# Mutating a minibinder against a Lactococcus nitroreductase domain-containing protein

The starting design is a 78-residue minibinder that lays a short strand against a nitroreductase domain-containing protein from Lactococcus, with two helices and a tail adding contacts around it.

Target sequence: MGDLSLILKAGLAAPSGKNLQECNLVVLIEERSISKTIQTIEKAKNIERYTGFYRAPVLVLVCAPREAVYGTQDSACIIENILIAATSLKLGGTWNNQLTTISDNKDVINLLSNFGITSNYKVYGTILLGYPLFNESKEKQIDAKNRISYIT

Starting binder sequence: NGGVYKYLFVNKKKRPKLEKLNKIGQRILKAVRKAAEEEGLSEEDTEALEEAVADALVDAMEEILAKSAGDDEDPFFD

A model of the two together, with the target as the first chain:
């Protein structure tokens, strides 16, 4: 089983509200589909060059019905599982929200329909996946003082 | 953190070579920022320079890896 397949299954194994499992994963691997997504963002935001995908070779779109009661929570669980699974395989990922923030833009809706995502769905989050370049490996600094309480 | 981040497809057989190229790239980008700061470039110009150098590095790495022996058609996550 390939690494991408393992990562995606880890995402789908995430808990969901009332076990409804309303999130679907749409995976962009083709350079043309990723380039078209970039061009759509550039048009929607009226910018010349969008670099926020970091040249990632794979994008995973987490989509669910616009009216999904647990769409935001479910998508966050899926995305975090995917990120951890990618790291466990010595890959990396980034949680990108660009498509989510412009999910009502008609060019975005049209782009997504070409990917099989009908207009009653939206993207709740995007995961950029690949081998991470130029990142210095750093241990995350956590300020846990006053953020953990024990009731005994 | 104004670090420069890129992603690249890697064939599993080529990962050790990519790891070496990545370490070289990290050192180059650190040197670029240090030199830009020493010459008094604005943060905006420094970031633009870093982005351009990072893009060139990824292009070079892709070309180097494509010419390496042992090239196969394995999927990115295979």
């Amino acid at each position: 089983m390939g690494d991408l397949s393992l990562i995606l299954k880890a995402g789908l194994a995430a808990p969901s509200g009332k076990n409804l499992q309303e999130c679907n994963l749409v995976v962009l691997i083709e350079e043309r589909s990723i380039s078209k997504t970039i061009q759509t963002i550039e048009k929607a935001k009226n910018i010349e060059r969008y670099t926020g995908f970091y040249r990632a070779p794979v994008l995973v779109l987490v989509c669910a019905p616009r009216e999904a009661v647990y769409g935001t929570q479910d998508s966050a669980c899926i995305i975090e599982n995917i990120l951890i699974a990618a790291t466990s395989l010595k890959l990396g990922g980034t949680w990108n929200n660009q498509l989510t923030t412009i999910s009502d833009n008609k060019d975005v809706i049209n782009l997504l329909s070409n990917f099989g995502i009908t207009s009653n769905y939206k993207v709740y989050g995007t995961i950029l996946l690949g081998y991470p370049l130029f990142n210095e490996s750093k241990e995350k600094q956590i300020d846990a003082k006053n953020r953990i309480s024990y009731i005994t | 953190n104004g670090g420069v981040y890129k992603y690249l497809f890697v064939n599993k057989k080529k990962r050790p070579k990519l790891e070496k190229l990545n370490k070289i790239g990290q050192r180059i980008l650190k040197a670029v920022r240090k030199a830009a700061e020493e010459e008094g470039l604005s943060e905006e110009d420094t970031e633009a320079l870093e982005e351009a150098v990072a893009d060139a590095l990824v292009d070079a790495m892709e070309e180097i890896l494509a010419k390496s022996a042992g090239d196969d058609e394995d999927p990115f996550f295979d």

All structures and binding outcomes here are computed predictions, and none is an experimental measurement.

The binder's strand, Lys6 to Leu8, makes backbone hydrogen bonds with target Tyr54, Tyr131 and Leu133. Both helices gather around target Phe134, while acidic side chains on the second pair with target Arg55. Mutations are always in the binder, and each variant is compared with its parent, the best design so far.

## Glutamine in place of both Arg15 and Asp55

What follows when each helix loses a charge? Predicted affinity is far lower. In the parent, Arg15 rests on target Tyr131 and Asp55 forms a salt bridge with target Arg55. The variant cannot be placed reliably, so blaming the lost charge pairing is only an inference.

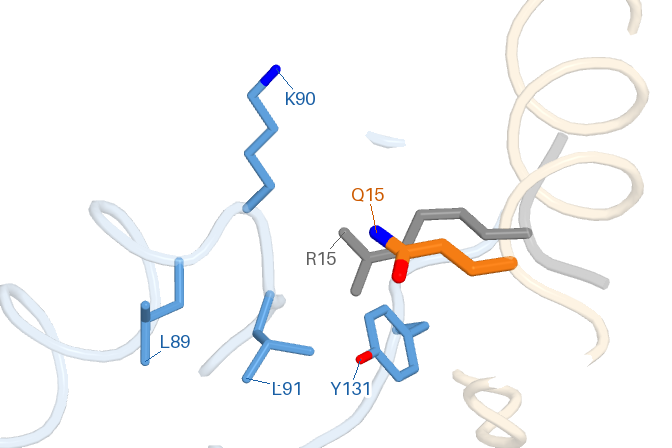
Glutamine (orange) in place of Arg15 (gray), with target Leu89, Leu91 and Tyr131 (blue). The close-ups each come from a single predicted structure, whose polar contacts are dashed; the text follows the consensus of the predictions, so the two can differ.

## Leucine in place of Asn1, histidine of Tyr7, glycine of Asp59 and methionine of Phe76

How do these scattered mutations fare? They come out far behind in the prediction, with no dependable pose. The parent's Tyr7 hydrogen-bonds to target Gly93 and Thr94, Asp59 pairs with target Arg55, and Phe76 covers target Pro57 and Val58. Losing any could matter, whereas Asn1 has no stable contact.

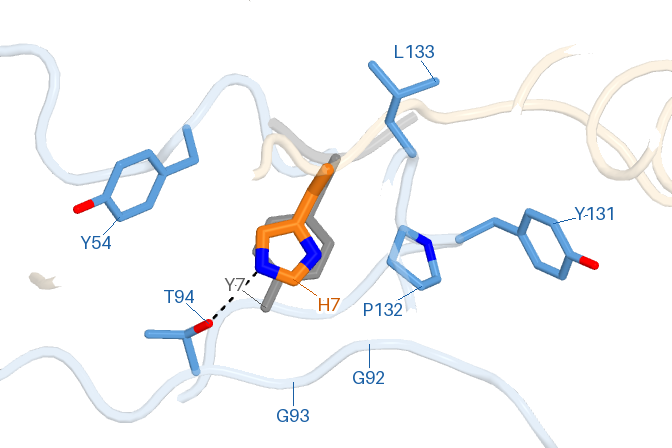
Histidine in place of Tyr7, with target Tyr54, Gly93 and Thr94.

## Leucine in place of Glu19 and valine of Met61

What do these aliphatic side chains do in the helices? Predicted affinity is much lower, and the binder's position becomes uncertain. The parent's Glu19 only grazes target Tyr131, but Met61 lies against target Phe134. Valine may be too short there, though its effect is not isolated.

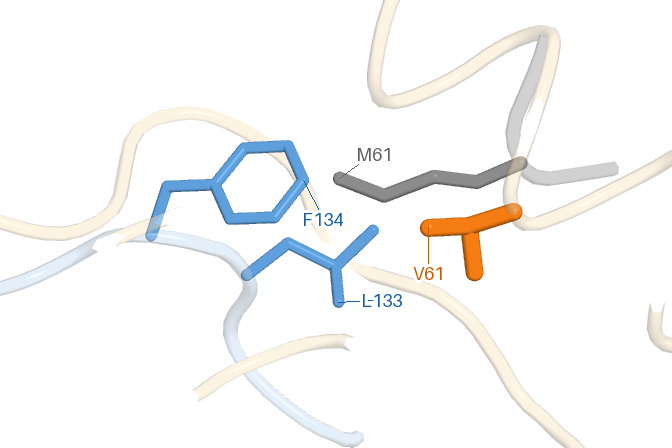
Valine in place of Met61, with target Leu133 and Phe134.

## Valine in place of Tyr7

Does side-chain size matter in mid-strand? This variant comes out behind in the prediction. Valine keeps the backbone bond to target Tyr54, but loses tyrosine's hydrogen bonds to target Gly93 and Thr94 and much of its packing. The long, hydroxyl-tipped ring apparently supplies something that backbone pairing cannot.

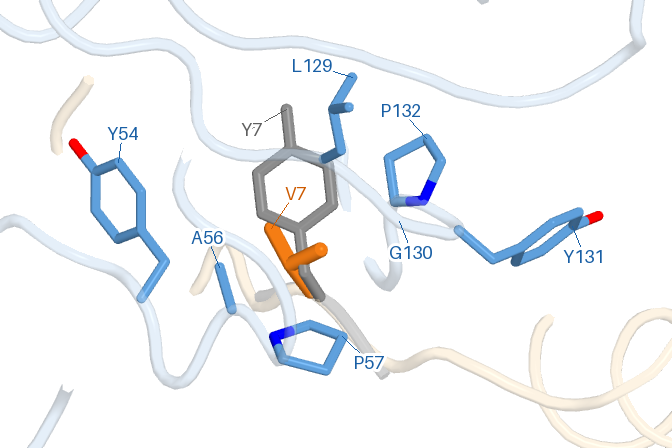
Valine in place of Tyr7, with target Tyr54, Ala56 and Gly130.

## Glutamine in place of Val10, isoleucine of Arg15, leucine of Glu19 and tyrosine of Phe77

Where do these loop and first-helix mutations leave the design? Its predicted affinity is lower. Binder positions 10, 15 and 19 all loosen or lose their contact with target Tyr131, while position 77 shifts from target Leu4 to Ile29 and Val58. Uncovering the target's tyrosine is a plausible cost.

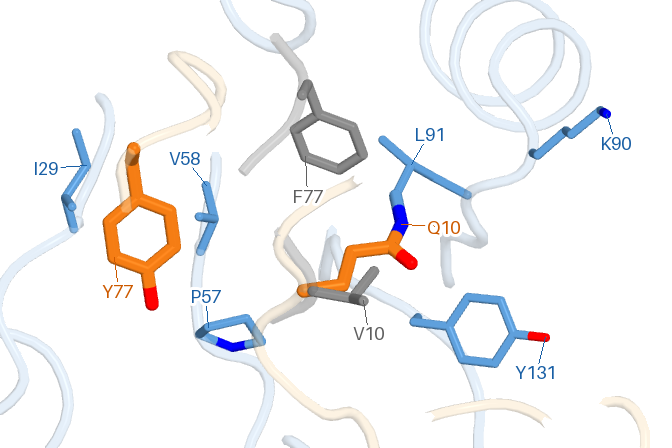
Tyrosine in place of Phe77 and glutamine of Val10, with target Ile29, Val58 and Tyr131 and the old binder overlaid on the new pose.

## Methionine in place of Gln26

What if this first-helix amide becomes nonpolar? Predicted affinity is higher, and the variant becomes the parent. Methionine gives up a hydrogen bond to the backbone of target Asn135 but stays against target Phe134, whose ring probably prefers a greasy neighbor. Elsewhere, binder Arg15 gains a salt bridge with target Asp3.

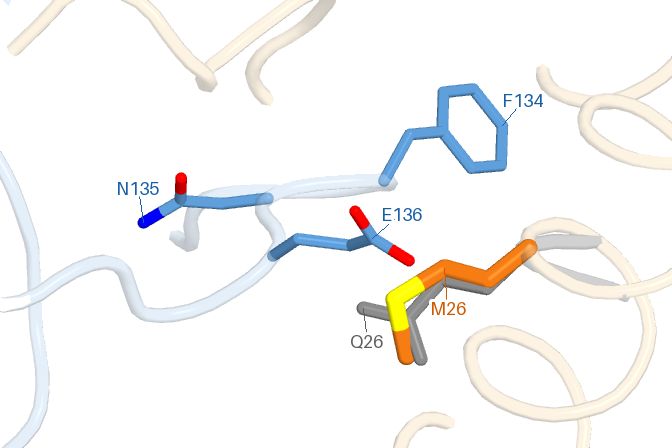
Methionine in place of Gln26, with target Phe134 and Asn135.

## Arginine in place of Glu62

How does a charge reversal on the second helix play out? The prediction is about level, so the parent stays. The salt bridge to target Arg55 gives way to a hydrogen bond with its backbone, which may help offset bringing like charges together.

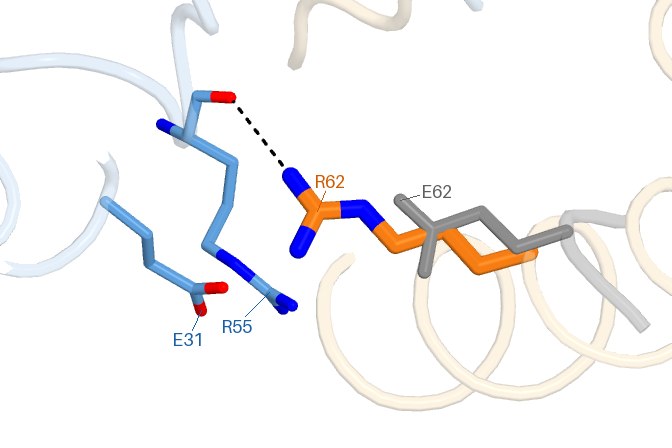
Arginine in place of Glu62, with target Glu31 and Arg55.

## Tryptophan in place of Phe9, glutamate of Asp55 and Asp78, and arginine of Glu62

What happens when that reversal has company? The variant comes out ahead in the prediction, and all four mutations carry forward. Where Phe9 touches only target Pro57, tryptophan also reaches target Leu4, Val58, Leu91, Leu129 and Gly130. Binder Glu55 keeps the bridge to target Arg55, Arg62 pairs with target Glu30 and Glu31, and Glu78 stays peripheral. Filling the hydrophobic patch is an appealing explanation, but tryptophan is never tested alone.

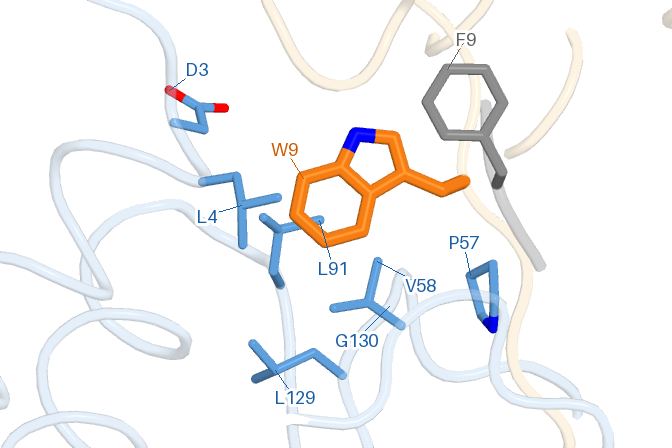
Tryptophan in place of Phe9, with target Leu4, Pro57, Leu91 and Leu129.

## Methionine in place of Lys12, arginine of Lys30, isoleucine of Met61 and glutamine of Phe77

How does this mix of loop and helix mutations compare? Predicted affinity is far lower. Arg30 preserves a salt bridge with target Glu136, but position 12 loses its bridge to target Asp3, position 61 leaves target Leu133, and position 77 releases target Ile29. These losses may add up.

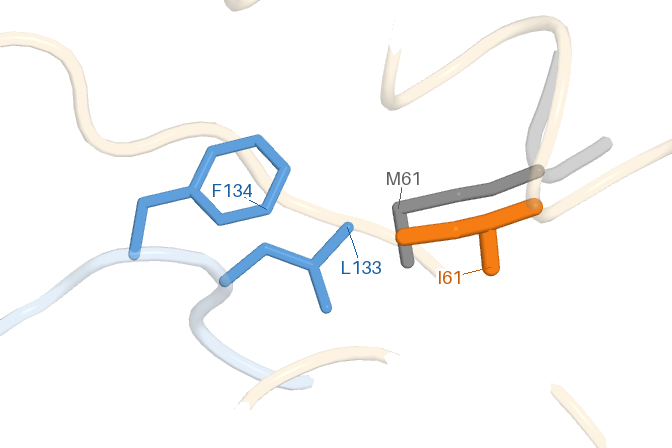
Isoleucine in place of Met61, with target Leu133 and Phe134.

## Tryptophan in place of Tyr7, tyrosine of Trp9 and Asp59, and glutamate of Met26

What comes of exchanging rings and moving a charge? The design falls far behind in the prediction. Trp7 packs broadly but lacks tyrosine's hydrogen bonds, and Tyr9 retains only target Pro57 and Leu91. Tyr59 forfeits the bridge to target Arg55, while Glu26 sets a charge against target Phe134. Each could contribute.

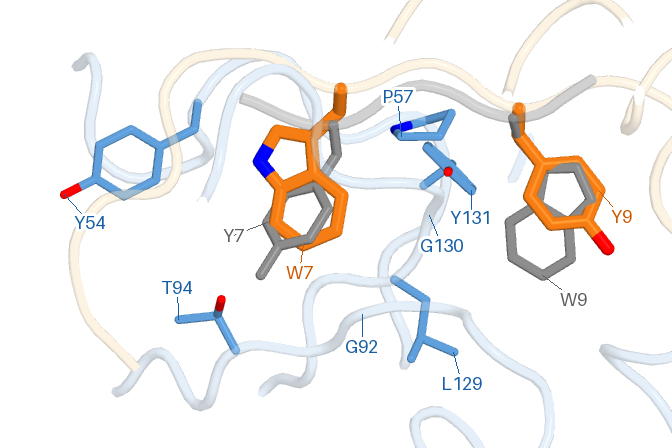
Tryptophan in place of Tyr7 and tyrosine of Trp9, with target Tyr54, Pro57 and Thr94.

## Methionine in place of Lys6, tyrosine of Met26, isoleucine of Ala54 and valine of Phe76

What does reshaping these packing residues do? It leaves predicted affinity much lower. Met6 loses lysine's contacts with target Tyr54 and Phe134, and Val76 no longer reaches target Pro57 or Val58. The bulkier Tyr26 and Ile54 still meet target Phe134, possibly crowding it.

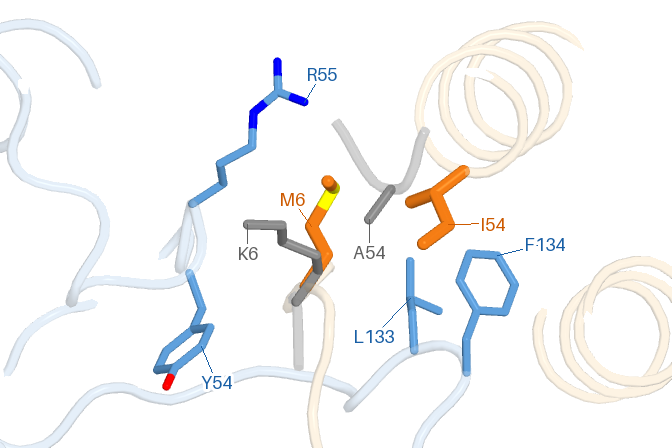
Methionine in place of Lys6 and isoleucine of Ala54, with target Tyr54, Arg55 and Phe134.

## Proline in place of Arg62 and lysine of Phe76

How are these second-helix and tail mutations received? The prediction puts them far behind. Position 62 loses its bridges to target Glu30 and Glu31, and position 76 leaves target Ile29, Pro57 and Val58. Proline may disturb the helix, and lysine probably suits that nonpolar surface poorly.

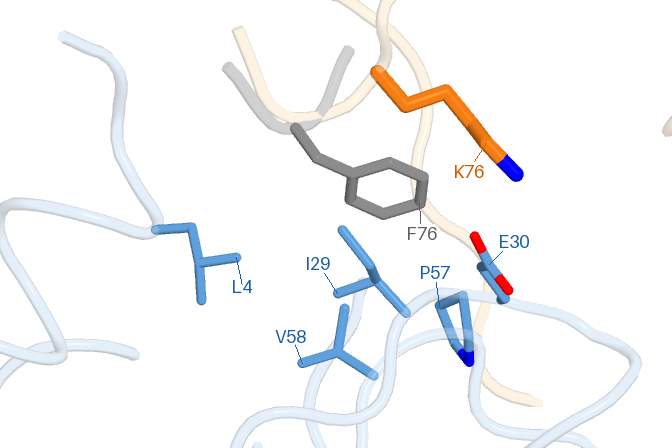
Lysine in place of Phe76, with target Ile29, Pro57 and Val58.

## Proline in place of Glu43

What about proline earlier in that helix? Predicted affinity is essentially unchanged, and the mutation is not kept. Neither side chain holds a target contact, which may explain the indifference, although binder Lys30 loses its bridge to target Glu136.

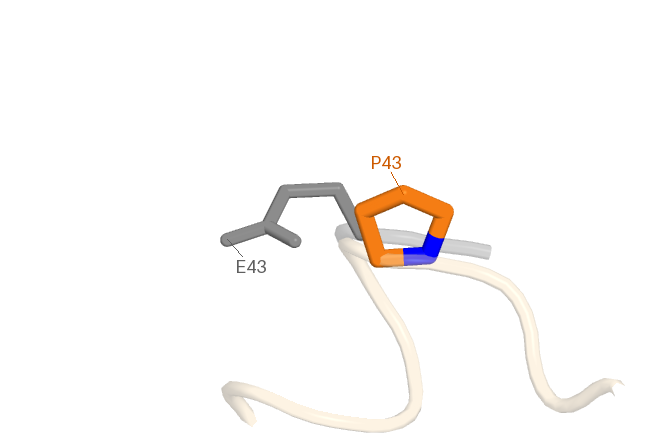
Proline in place of Glu43, with no target residue near enough to draw.

## Methionine in place of Tyr5 and proline of Asn11

Do the loops flanking the strand make a difference? This variant comes out ahead in the prediction and becomes the parent. Met5 still lies against target Tyr54 and Asn135, without tyrosine's hydrogen bond to the latter, and position 11 stays off the target. Binder Tyr7 regains a bond to the backbone of target Thr94. Proline might steady the loop, but the contacts offer no clear cause.

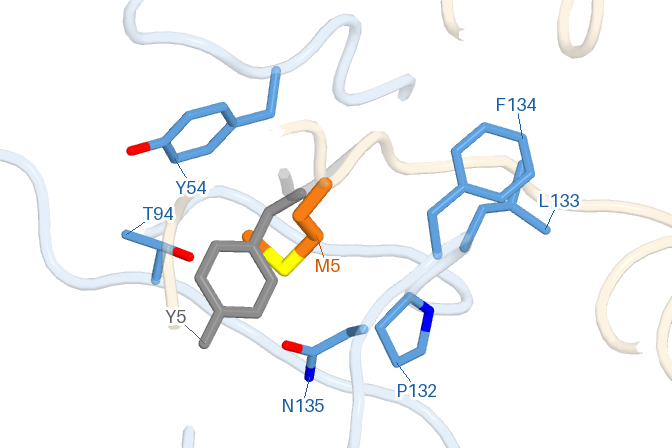
Methionine in place of Tyr5, with target Tyr54 and Asn135.

## Proline in place of Val10 and aspartate of Glu73

Where does this pair of loop mutations land? It is roughly even in the prediction, and the parent stands. Neither original residue has a stable contact, nor does Asp73. Pro10 brushes target Tyr131 while first-helix residues lose their packing there, and binder Arg62 regains its bridge to target Glu30, perhaps an even trade.

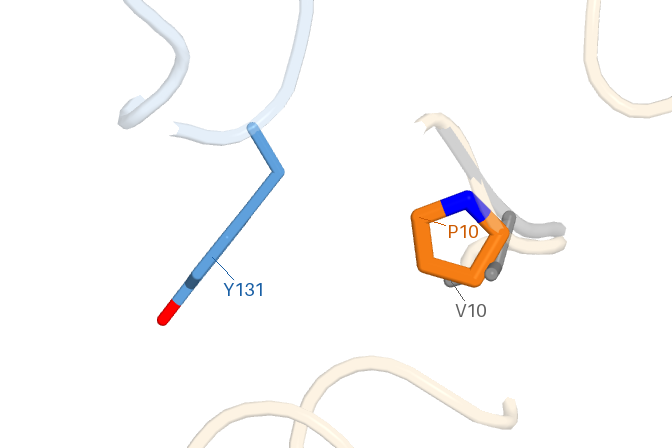
Proline in place of Val10, with target Tyr131.

## Phenylalanine in place of Met5 and Trp9, lysine of Tyr7 and glutamine of Met26

What results from combining two reversions with two new residues? Predicted affinity is far lower, and no trustworthy pose emerges. Lysine cannot reproduce Tyr7's flat ring against target Gly92 and Gly93, and the reversions probably weaken nonpolar packing around target Leu91 and Phe134. The share due to position 5 is unknown.

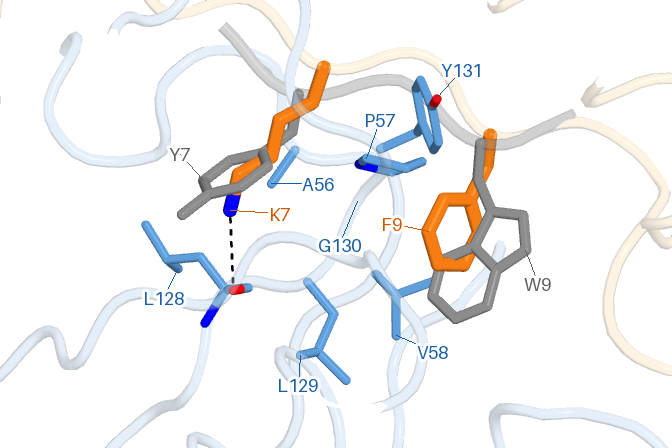
Lysine in place of Tyr7 and phenylalanine of Trp9, with target Pro57, Leu129 and Gly130.

## Phenylalanine in place of Val4 and Leu29, lysine of Leu8 and tyrosine of Phe77

How do new rings and a charge in the strand fare? They come out far behind in the prediction, without a reliable placement. In the parent, Leu8 meets target Leu133, Leu29 meets target Phe134, Phe77 meets target Ile29, and Val4 is marginal. Extra charge or bulk may disrupt those nonpolar contacts.

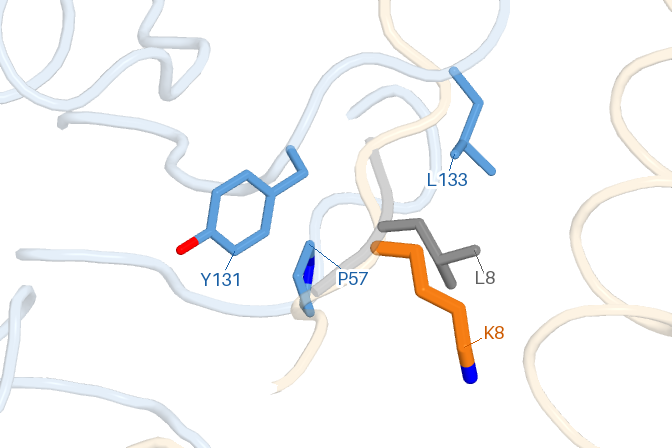
Lysine in place of Leu8, with target Tyr131 and Leu133.

## Proline in place of Val10, leucine of Lys14, threonine of Leu18 and isoleucine of Met61

What do Pro10 and Ile61 do with different partners? Predicted affinity is higher, and all four mutations are kept. Pro10 now rests on target Tyr131, as does Leu8, while Thr18 preserves leucine's contact with that ring and Glu19 gains a hydrogen bond to it. Position 14 stays off the target. Ile61 holds both target Leu133 and Phe134 this time, suggesting that its effect depends on context. No single mutation can take the credit.

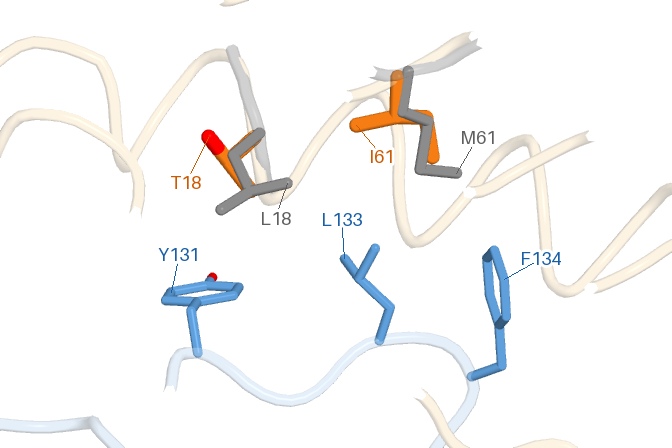
Isoleucine in place of Met61 and threonine of Leu18, with target Tyr131, Leu133 and Phe134.

## Arginine in place of Gly2, glutamine of Glu19, and alanine of Leu57 and Val58

What is the effect of trimming the second helix's side chains alongside these polar mutations? Predicted affinity is much lower, and the pose is unresolved. The parent's Leu57 and Val58 touch target Phe134 and Leu133 respectively, so alanines probably leave gaps. Changing Glu19, bonded to target Tyr131, or Gly2, which skims target Tyr54, may also matter.

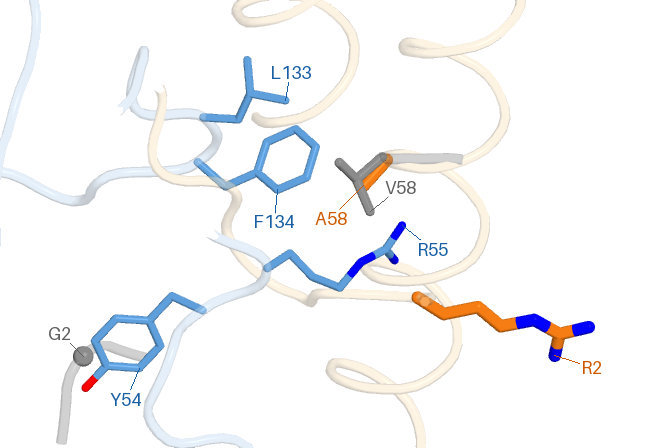
Alanine in place of Val58 and arginine of Gly2, overlaid on the parent's pose, with target Tyr54, Arg55, Leu133 and Phe134.

## The resulting design and the target's preferences

The best design overall is the variant that brings in Pro10, Leu14, Thr18 and Ile61, having inherited Met5, Trp9, Pro11, Met26, Glu55, Arg62 and Glu78. It comes out far ahead of the start in the prediction, with a confidently modelled interface.

Final binder sequence: NGGVMKYLWPPKKLRPKTEKLNKIGMRILKAVRKAAEEEGLSEEDTEALEEAVAEALVDAIREILAKSAGDDEDPFFE

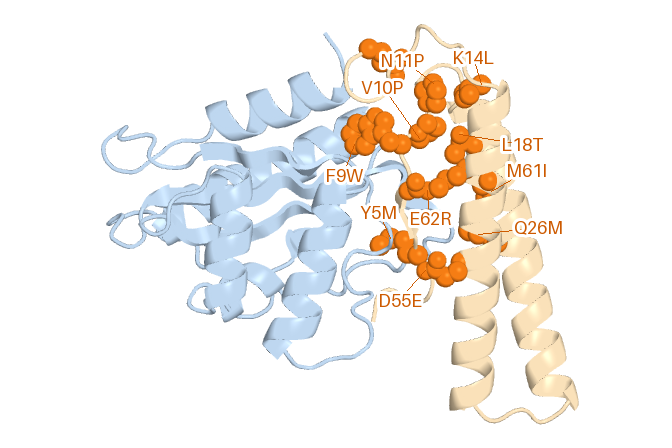
The final complex, with the target pale blue, the binder pale orange and side chains that differ from the start as orange spheres.

The predictions favor a binder strand at positions 6 to 8 that pairs with the target's backbone, with tyrosine at 7 to pack and to hydrogen-bond with target Thr94. Beside it, the best designs carry tryptophan at 9 in the hydrophobic patch around target Leu91 and phenylalanine at 76 over target Pro57 and Val58. They also surround target Leu133 and Phe134 with nonpolar side chains at 8, 26, 29, 57, 58 and 61, keep target Tyr131 covered, and offer acids at 55 and 59 to target Arg55 and lysine at 12 to target Asp3.

Support is most direct for binder Tyr7 and Met26, where single mutations isolate the effect, and the other preferences are inferred from combinations. On that evidence, the predictions argue against shrinking the aromatic anchors, putting charges on nonpolar contacts, trimming the helix side chains around target Phe134 or removing the acids at binder positions 55 and 59.